Substitutions in a minibinder against a Mucilaginibacter YubB ferredoxin-like domain-containing protein

Target sequence: MPNWCANSVVFFAAEDRLGMIRDLFTDIQQKQEVDGRYHLPDFAVSEGFMRDIVLEPGCITFTTRSSPNISLLAEIADHYDAAFVNRYMEIGDGLYGEARYDFYMLTITDLDQEELRAAICYDPQKRDYPYGEQVFEYEGDLLDHILDQKIAQKSDTDIYQRLR

Starting binder, 82 residues: MKHTIKVLGNPRLVLLPDGVRAIDYEGEIDGKPRRARLLPKGHPDENAIHILDEDGNPVEVVPITRDERKELSKALAEAAAQ

Co-folded model of the target and the binder:
């Protein structure tokens, strides 16, 4: 079974541009449902695909192969004059992180393997994840909390990756 | 009032106390070097520049157009790549 990467993206832009972005994802979703083939936006030069596209209130979720497709998301953002935050998870390879794109700059924050293993503590009797003074029902909520803490403590050594 | 705005250098991504991620840089505003801050998209001041004092606190807000924001963002990204 290939390793699938879950993605949850939030775009930031003017309201009309957000509507166009959501229409783009709806169009891709519908085309893929009709012909069973993967589609990318006509303006994209990135390779890859997005499957299982779901338009949620406030975000868009989809899966990619093995890792997030940040180059594609950045092309979409540039096309519509938008910014985004994409959170992604591929537990099999220990991938959990956030890609933030604004100012034509990409900031990536990942939890490393030690952080994942040290933090995840499941209580099978209560069916939850205790973490310090808090308790989380779902692993994803715990991981989001840990990632939020790392982001809040991050120094000025953020990794910049210029796109275009 | 119209302002001339340039990037002199030293762009830095900063995390503000309220959780906002902004970019601070050394700018030239109307011919004078100033410490400046550009706010992220979705922020109420996304189409403005905050002028900072020596302690990094905003002391002035300079409005910019969307096109000026776009060009400023490109200049900051270019400077950060150096």
């Amino acid at each position: 079974m290939p390793n699938w990467c879950a993605n949850s993206v939030v775009f930031f832009a003017a309201e009309d541009r957000l509507g166009m972005i959501r229409d783009l994802f709806t169009d891709i979703q519908q085309k893929q449902e009709v012909d069973g083939r993967y589609h990318l936006p006509d303006f994209a030069v990135s390779e890859g695909f997005m499957r299982d596209i779901v338009l949620e209130p406030g975000c868009i979720t989809f899966t990619t192969r093995s890792s997030p497709n940040i180059s594609l998301l950045a092309e979409i953002a540039d096309h519509y004059d938008a910014a985004f935050v994409n959170r992604y998870m591929e537990i099999g390879d220990g991938l959990y992180g956030e890609a933030r794109y604004d100012f034509y700059m990409l900031t990536i924050t990942d939890l490393d393997q030690e952080e994942l293993r040290a933090a995840i503590c499941y209580d099978p009797q209560k069916r939850d994840y205790p973490y310090g003074e808090q308790v989380f029902e779902y692993e994803g909520d715990l991981l989001d909390h840990i990632l939020d803490q790392k982001i809040a403590q991050k120094s000025d050594t953020d990794i910049y990756q210029r796109l275009r | 009032m119209k302002h001339t705005i340039k990037v002199l250098g030293n762009p830095r991504l900063v995390l503000l106390p309220d959780g906002v991620r902004a970019i601070d840089y050394e700018g030239e505003i109307d011919g004078k070097p100033r410490r400046a801050r550009l706010l992220p998209k979705g922020h109420p001041d996304e189409n403005a520049i905050h002028i900072l004092d020596e302690d990094g606190n905003p002391v002035e807000v300079v409005p910019i157009t969307r096109d000026e924001r776009k060009e400023l963002s490109k200049a900051l990204a270019e400077a950060a790549a150096q």

All structures and outcomes below were computed by structure prediction, and none was confirmed by experiment.

Predicted binding strength for the Lys74Pro/Leu76Val variant was far lower than for the starting design. Both positions lay in the binder's helix. Pro74 still met target Tyr104, as lysine had, while Val76 lost leucine's faint contact with target Met105. Binder Ile23 and Ser73 also lost contacts with target Met105 and Phe103, respectively. Proline lacks the amide hydrogen that a helix needs and may have distorted it.

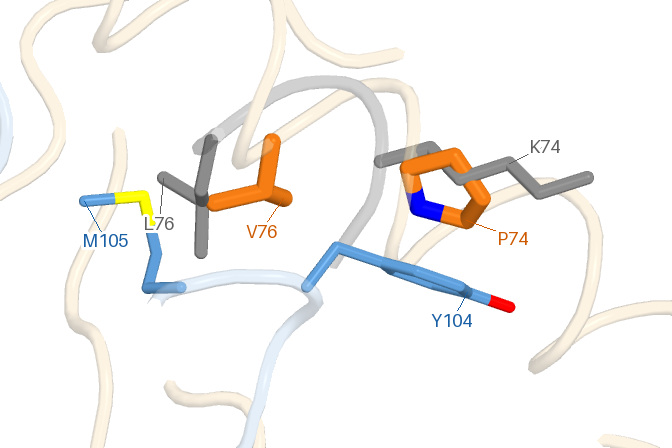
Lys74Pro/Leu76Val near target Tyr104 and Met105, with old side chains gray, new ones orange and target residues blue. The close-ups each come from a single predicted structure, whose polar contacts are dashed; only those that persist from model to model count as bonds in the text.

Arg12Gln/Arg66Lys was predicted to leave the binder about equally potent, and the starting design was retained. In the second strand, Gln12 hydrogen-bonded to target Tyr160 through the backbone, where arginine had only grazed it. In the helix, Lys66 gave up a salt bridge to target Asp81 but also escaped the like charge of target Arg17. These changes may have offset one another.

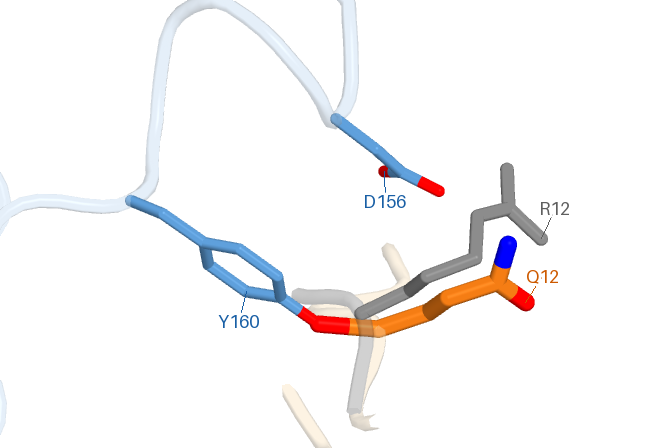
Arg12Gln with target Asp156 and Tyr160.

The Leu38Phe/Ser73Arg variant's modelled engagement with the target faded sharply, and no reliable binding arrangement emerged. Leu38, in the fourth strand, and Ser73, in the helix, had both rested against target Phe103, with the serine also meeting target Tyr104. Larger side chains may have crowded this aromatic patch.

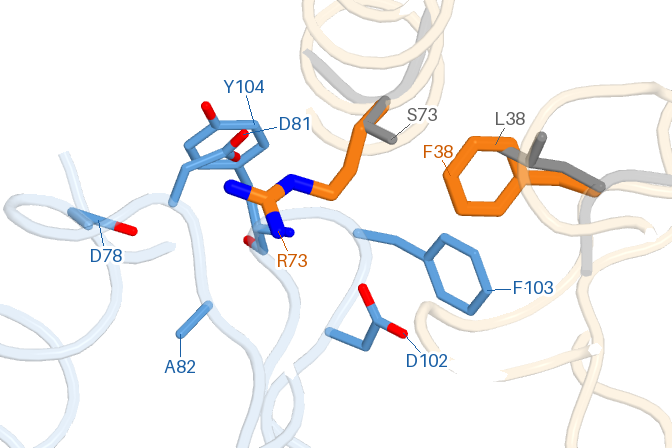
Leu38Phe/Ser73Arg laid onto the earlier design's pose, near target Phe103 and Tyr104.

Computed binding strength for Leu13Tyr/Arg66Lys was much lower than for the starting design. Leu13, in the second strand, had only brushed the target, whereas tyrosine lay against target Phe103 and Tyr160. Lys66 lost the bridge to target Asp81 and this time stayed near target Arg17. Since Arg66Lys had been tolerated earlier, the bulky tyrosine was the likelier cause, despite its added contacts.

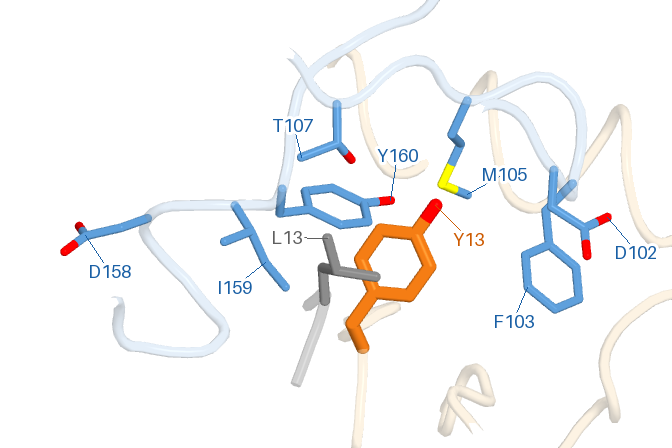
Leu13Tyr with target Phe103, Thr107 and Tyr160.

Arg21Glu/Ala77Tyr was predicted to make the binder far less potent, and the model could not place it with confidence. Arg21, in the third strand, had lain along target Arg100 and formed a salt bridge with target Asp158, which glutamate would repel. Ala77, in the helix, had fitted against target Tyr104 and Met105, possibly leaving no room for a ring.

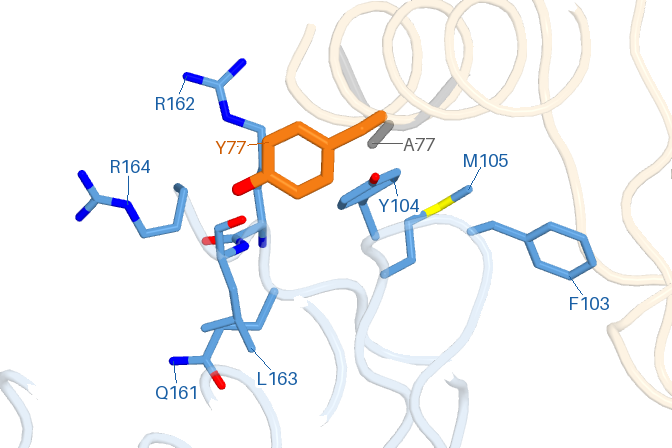
Ala77Tyr laid onto the earlier design's pose, near target Tyr104 and Met105.

The Arg12Met/Arg21Ala variant's predicted engagement weakened relative to the starting design. Met12 made no stable contact, although arginine had made little there. Ala21 lost the salt bridge to target Asp158 and only skimmed target Arg100 and Phe103. Position 21 had more to lose and probably accounted for the decline.

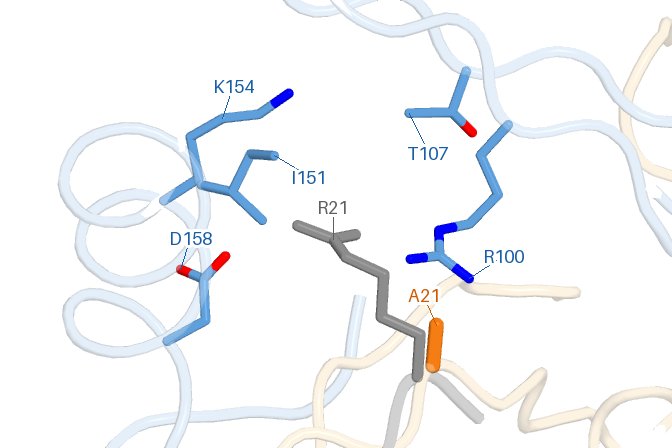
Arg21Ala with target Arg100 and Asp158.

Binding strength for Leu13Val/Arg69Val was predicted to be higher than for the starting design, and this variant became the best design so far. Val13 just reached target Ile159, and Val69, in the helix, traded a salt bridge with target Asp102 for light contact with target Tyr104. The binder shifted, so that its loop residue Lys41 lay against and hydrogen-bonded to target Tyr104, and its Glu46 formed a salt bridge with target Arg17. Some contacts were lost, including Lys41's backbone hydrogen bond to target Asp102. The smaller side chains may have allowed a better seating, but neither could be credited alone.

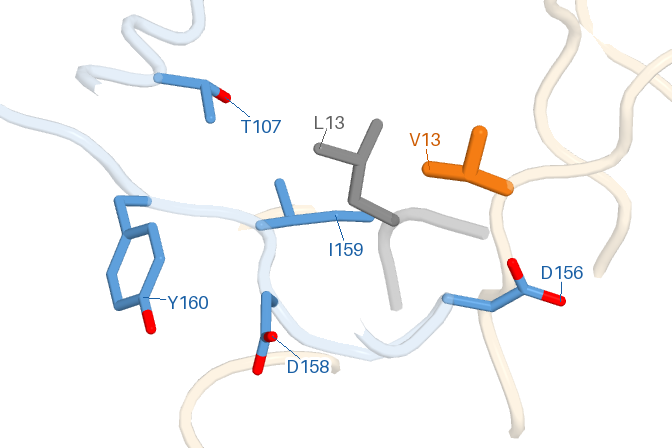
Leu13Val with target Ile159 and Tyr160.

On this new background, Arg21Gln/Arg66Glu rendered the binder far less potent in the prediction. Gln21 lay against target Arg100 without arginine's charge repulsion. However, Arg66 had bridged to target Asp81 and hydrogen-bonded to the backbone of target Asp78, and glutamate, probably ill suited to this acidic patch, kept neither interaction. The binder moved, losing the contacts of its Lys41 with target Tyr104 and its Glu46 with target Arg17.

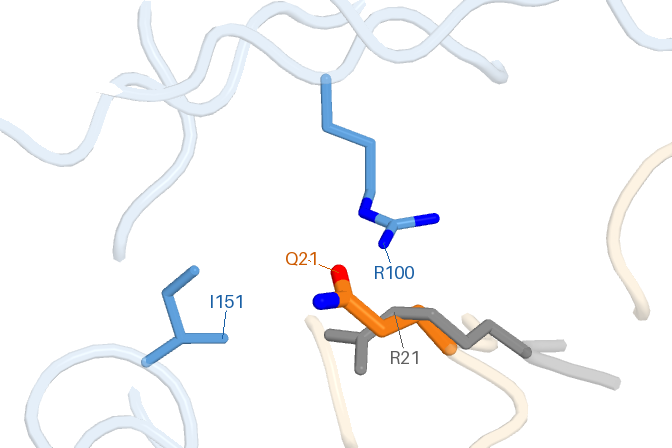
Arg21Gln with target Arg100 and Ile151.

The computed engagement of Arg21Phe/Ser73Leu fell well below that of the best design so far. Phe21 rested on target Arg100, and Leu73 met target Phe103 and Tyr104 as serine had. Binder Ala77 lost touch with target Met105, so leucine may have propped the helix away, but the contacts did not fully explain so large a drop.

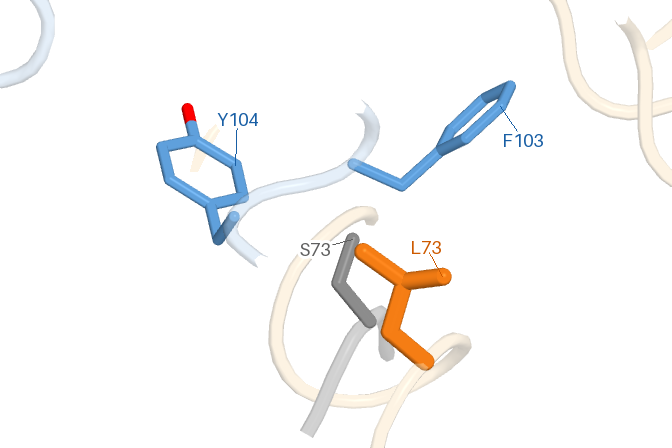
Ser73Leu with target Phe103 and Tyr104.

Modelled binding strength for Val13Asn/Arg66Phe was far lower than for the best design so far. Asn13 gained a hydrogen bond to target Thr107, while Phe66 stayed against target Asp81 but could not form a salt bridge. The binder shifted, and its Lys41 lost both its own bridge to Asp81 and its hydrogen bond to target Tyr104. These losses probably outweighed the new bond.

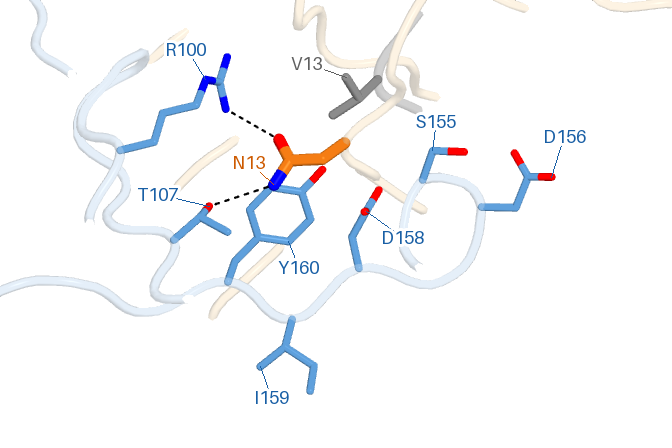
Val13Asn with target Thr107, Ile159 and Tyr160.

Val13Phe/Glu46Asp was expected to make the binder much less potent. Phe13 reached target Phe103, Met105 and Tyr160, whereas the shorter Asp46, in a loop, lost glutamate's salt bridge to target Arg17. The binder again moved, and its Lys41 lost its polar interactions with target Asp81 and Tyr104. As with tyrosine, a ring at position 13 added contacts but may have displaced the binder.

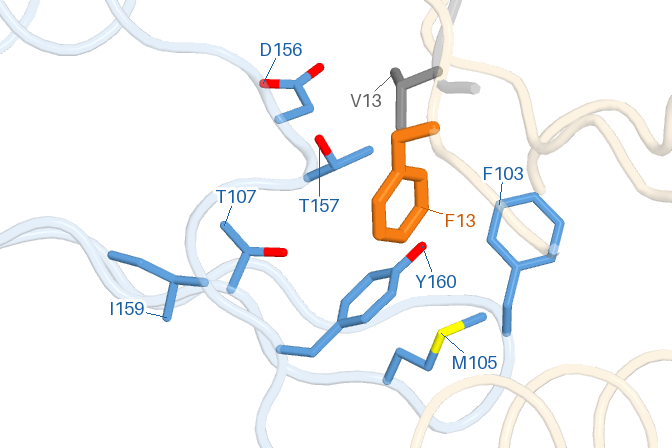
Val13Phe with target Phe103, Met105 and Tyr160.

The Ala22Arg/Pro40Asp variant's predicted engagement dropped steeply, with no dependable model of the complex. Ala22, in the third strand, had grazed target Phe103, and Pro40 had lain against it. Aspartate removed a rigid, nonpolar residue from the loop just before binder Lys41 and may have put a negative charge near target Asp102.

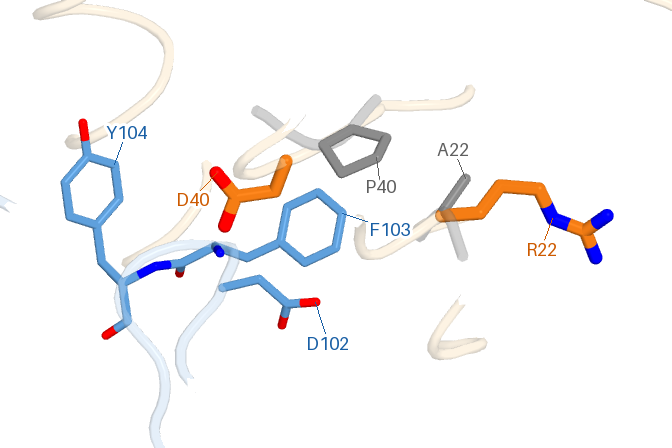
Ala22Arg/Pro40Asp laid onto the earlier design's pose, near target Asp102, Phe103 and Tyr104.

Predicted binding strength for Ala22Glu/Lys74Glu was higher than for the best design so far, which it replaced, carrying both earlier valines forward. Glu22 only skimmed target Phe103, as alanine had. Lys74 had by then no stable contact, while Glu74 lightly touched target Met105 and Arg162, whose positive charge may have favored it. The binder shifted and engaged its third strand more closely: Gly19 formed a backbone hydrogen bond to target Arg100, Val20 met target Phe12, and Arg21 lay along Arg100 again. Binder Pro40 left target Phe103, and binder Ser73 left target Tyr104. The gain seemed to come from this repositioning, though the two substitutions were not separated.

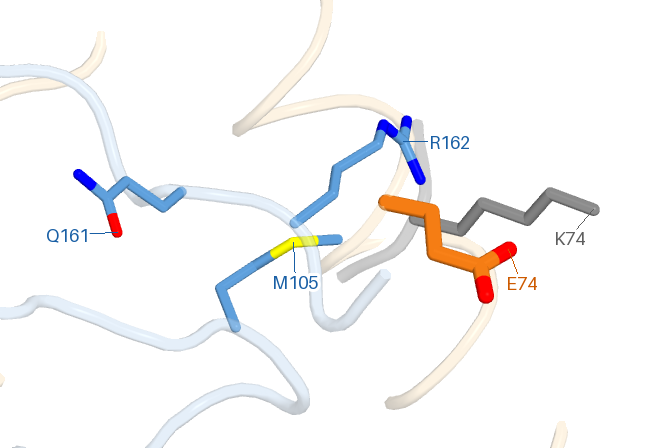
Lys74Glu with target Met105 and Arg162.

Pro11Tyr/Glu74Asp was computed to leave the binder far less potent than this new design, and its placement was uncertain. Pro11 had made no lasting target contact but may have shaped its loop. Aspartate kept the charge at position 74, but it is shorter than glutamate and less suited to a helix. Either change could have been responsible.

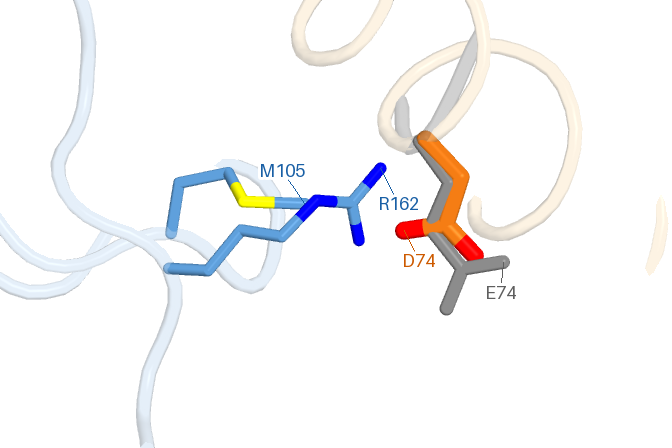
Glu74Asp laid onto the earlier design's pose, near target Met105 and Arg162.

The modelled engagement of Arg21Lys/Lys41Glu faded greatly, again without a trustworthy complex. In the best design so far, Arg21 formed a salt bridge with target Asp102 and a hydrogen bond with target Thr107, which lysine might not have spanned. Lys41 lay across target Asp81, Ala82, Ala83 and Tyr104, and reversing its charge would turn the attraction to Asp81 into repulsion.

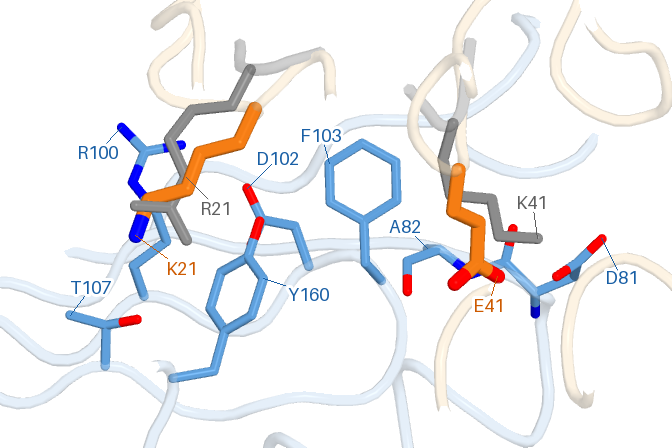
Arg21Lys/Lys41Glu laid onto the earlier design's pose, near target Asp81, Asp102 and Thr107.

Binding strength for Arg12Met/Leu39Lys was predicted to be about level with the best design so far, which was kept. Met12 lost the salt bridge that arginine now made with target Asp156, and Lys39, in a loop, brushed target Phe103 as leucine had. The bridge appeared dispensable, which supported attributing the earlier Arg12Met/Arg21Ala decline to position 21.

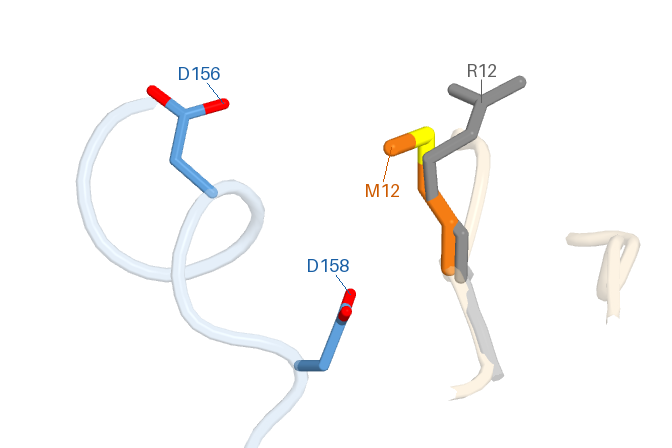
Arg12Met with target Asp156 and Asp158.

Arg12Lys/Val13Leu left the binder about equally potent in the prediction and was not adopted. Lys12 also lost the bridge to target Asp156. Leu13 kept valine's contact with target Tyr160 and added target Phe103, while binder Ile23 lost contact with Tyr160. Either aliphatic residue therefore seemed acceptable at position 13 in this background.

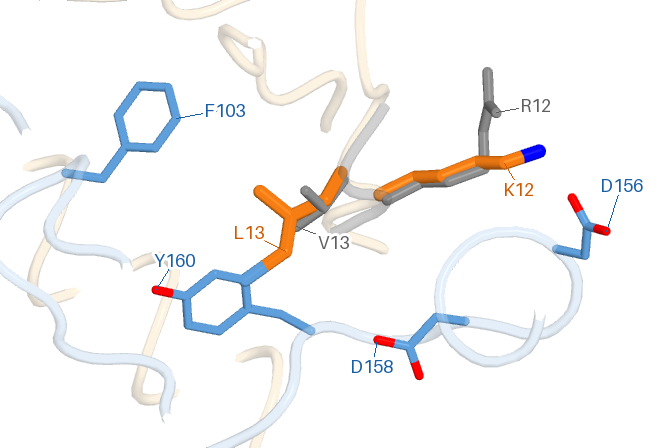
Arg12Lys/Val13Leu with target Phe103, Asp156 and Tyr160.

The best design overall carried Leu13Val/Ala22Glu/Arg69Val/Lys74Glu. It was predicted to bind far better than the starting design, and its interface was modelled with confidence.

Final binder: MKHTIKVLGNPRVVLLPDGVREIDYEGEIDGKPRRARLLPKGHPDENAIHILDEDGNPVEVVPITRDEVKELSEALAEAAAQ

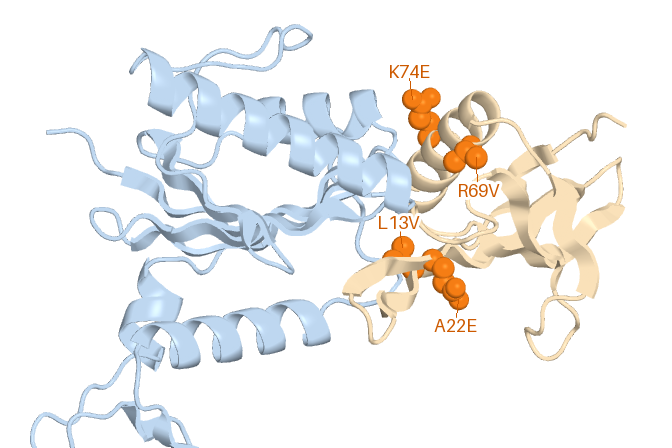
The whole final complex, with the target pale blue, the binder pale orange and side chains that differ from the start as orange spheres.

Taken together, the predictions favored a binder that covered target Phe103, Tyr104 and Met105 with aliphatic Ile23 and Leu38, small Ser73 and Ala77, and the long side chain of Lys70. Around this patch, they favored positive Lys41 and Arg66 at target Asp81, Glu46 within reach of target Arg17, and valine or leucine at position 13 against target Tyr160. The third strand contributed Gly19 at target Arg100, Val20 at target Phe12, and Arg21 at target Asp102 and Thr107. Every variant that replaced Arg21 fared worse, whereas position 12 accepted several side chains. Val69, Glu22 and Glu74 accompanied improved seating while making little direct contact.

The predictions disfavored aromatic rings or asparagine at position 13, added bulk at 38, 73 or 77, acidic residues at 21, 40, 41 or 66, and proline or aspartate at helical position 74. Because substitutions came in pairs, these assignments remained inferences. Extra contacts at a substituted position often accompanied weaker predicted binding, so the fit of the whole binder appeared to matter more than any local gain.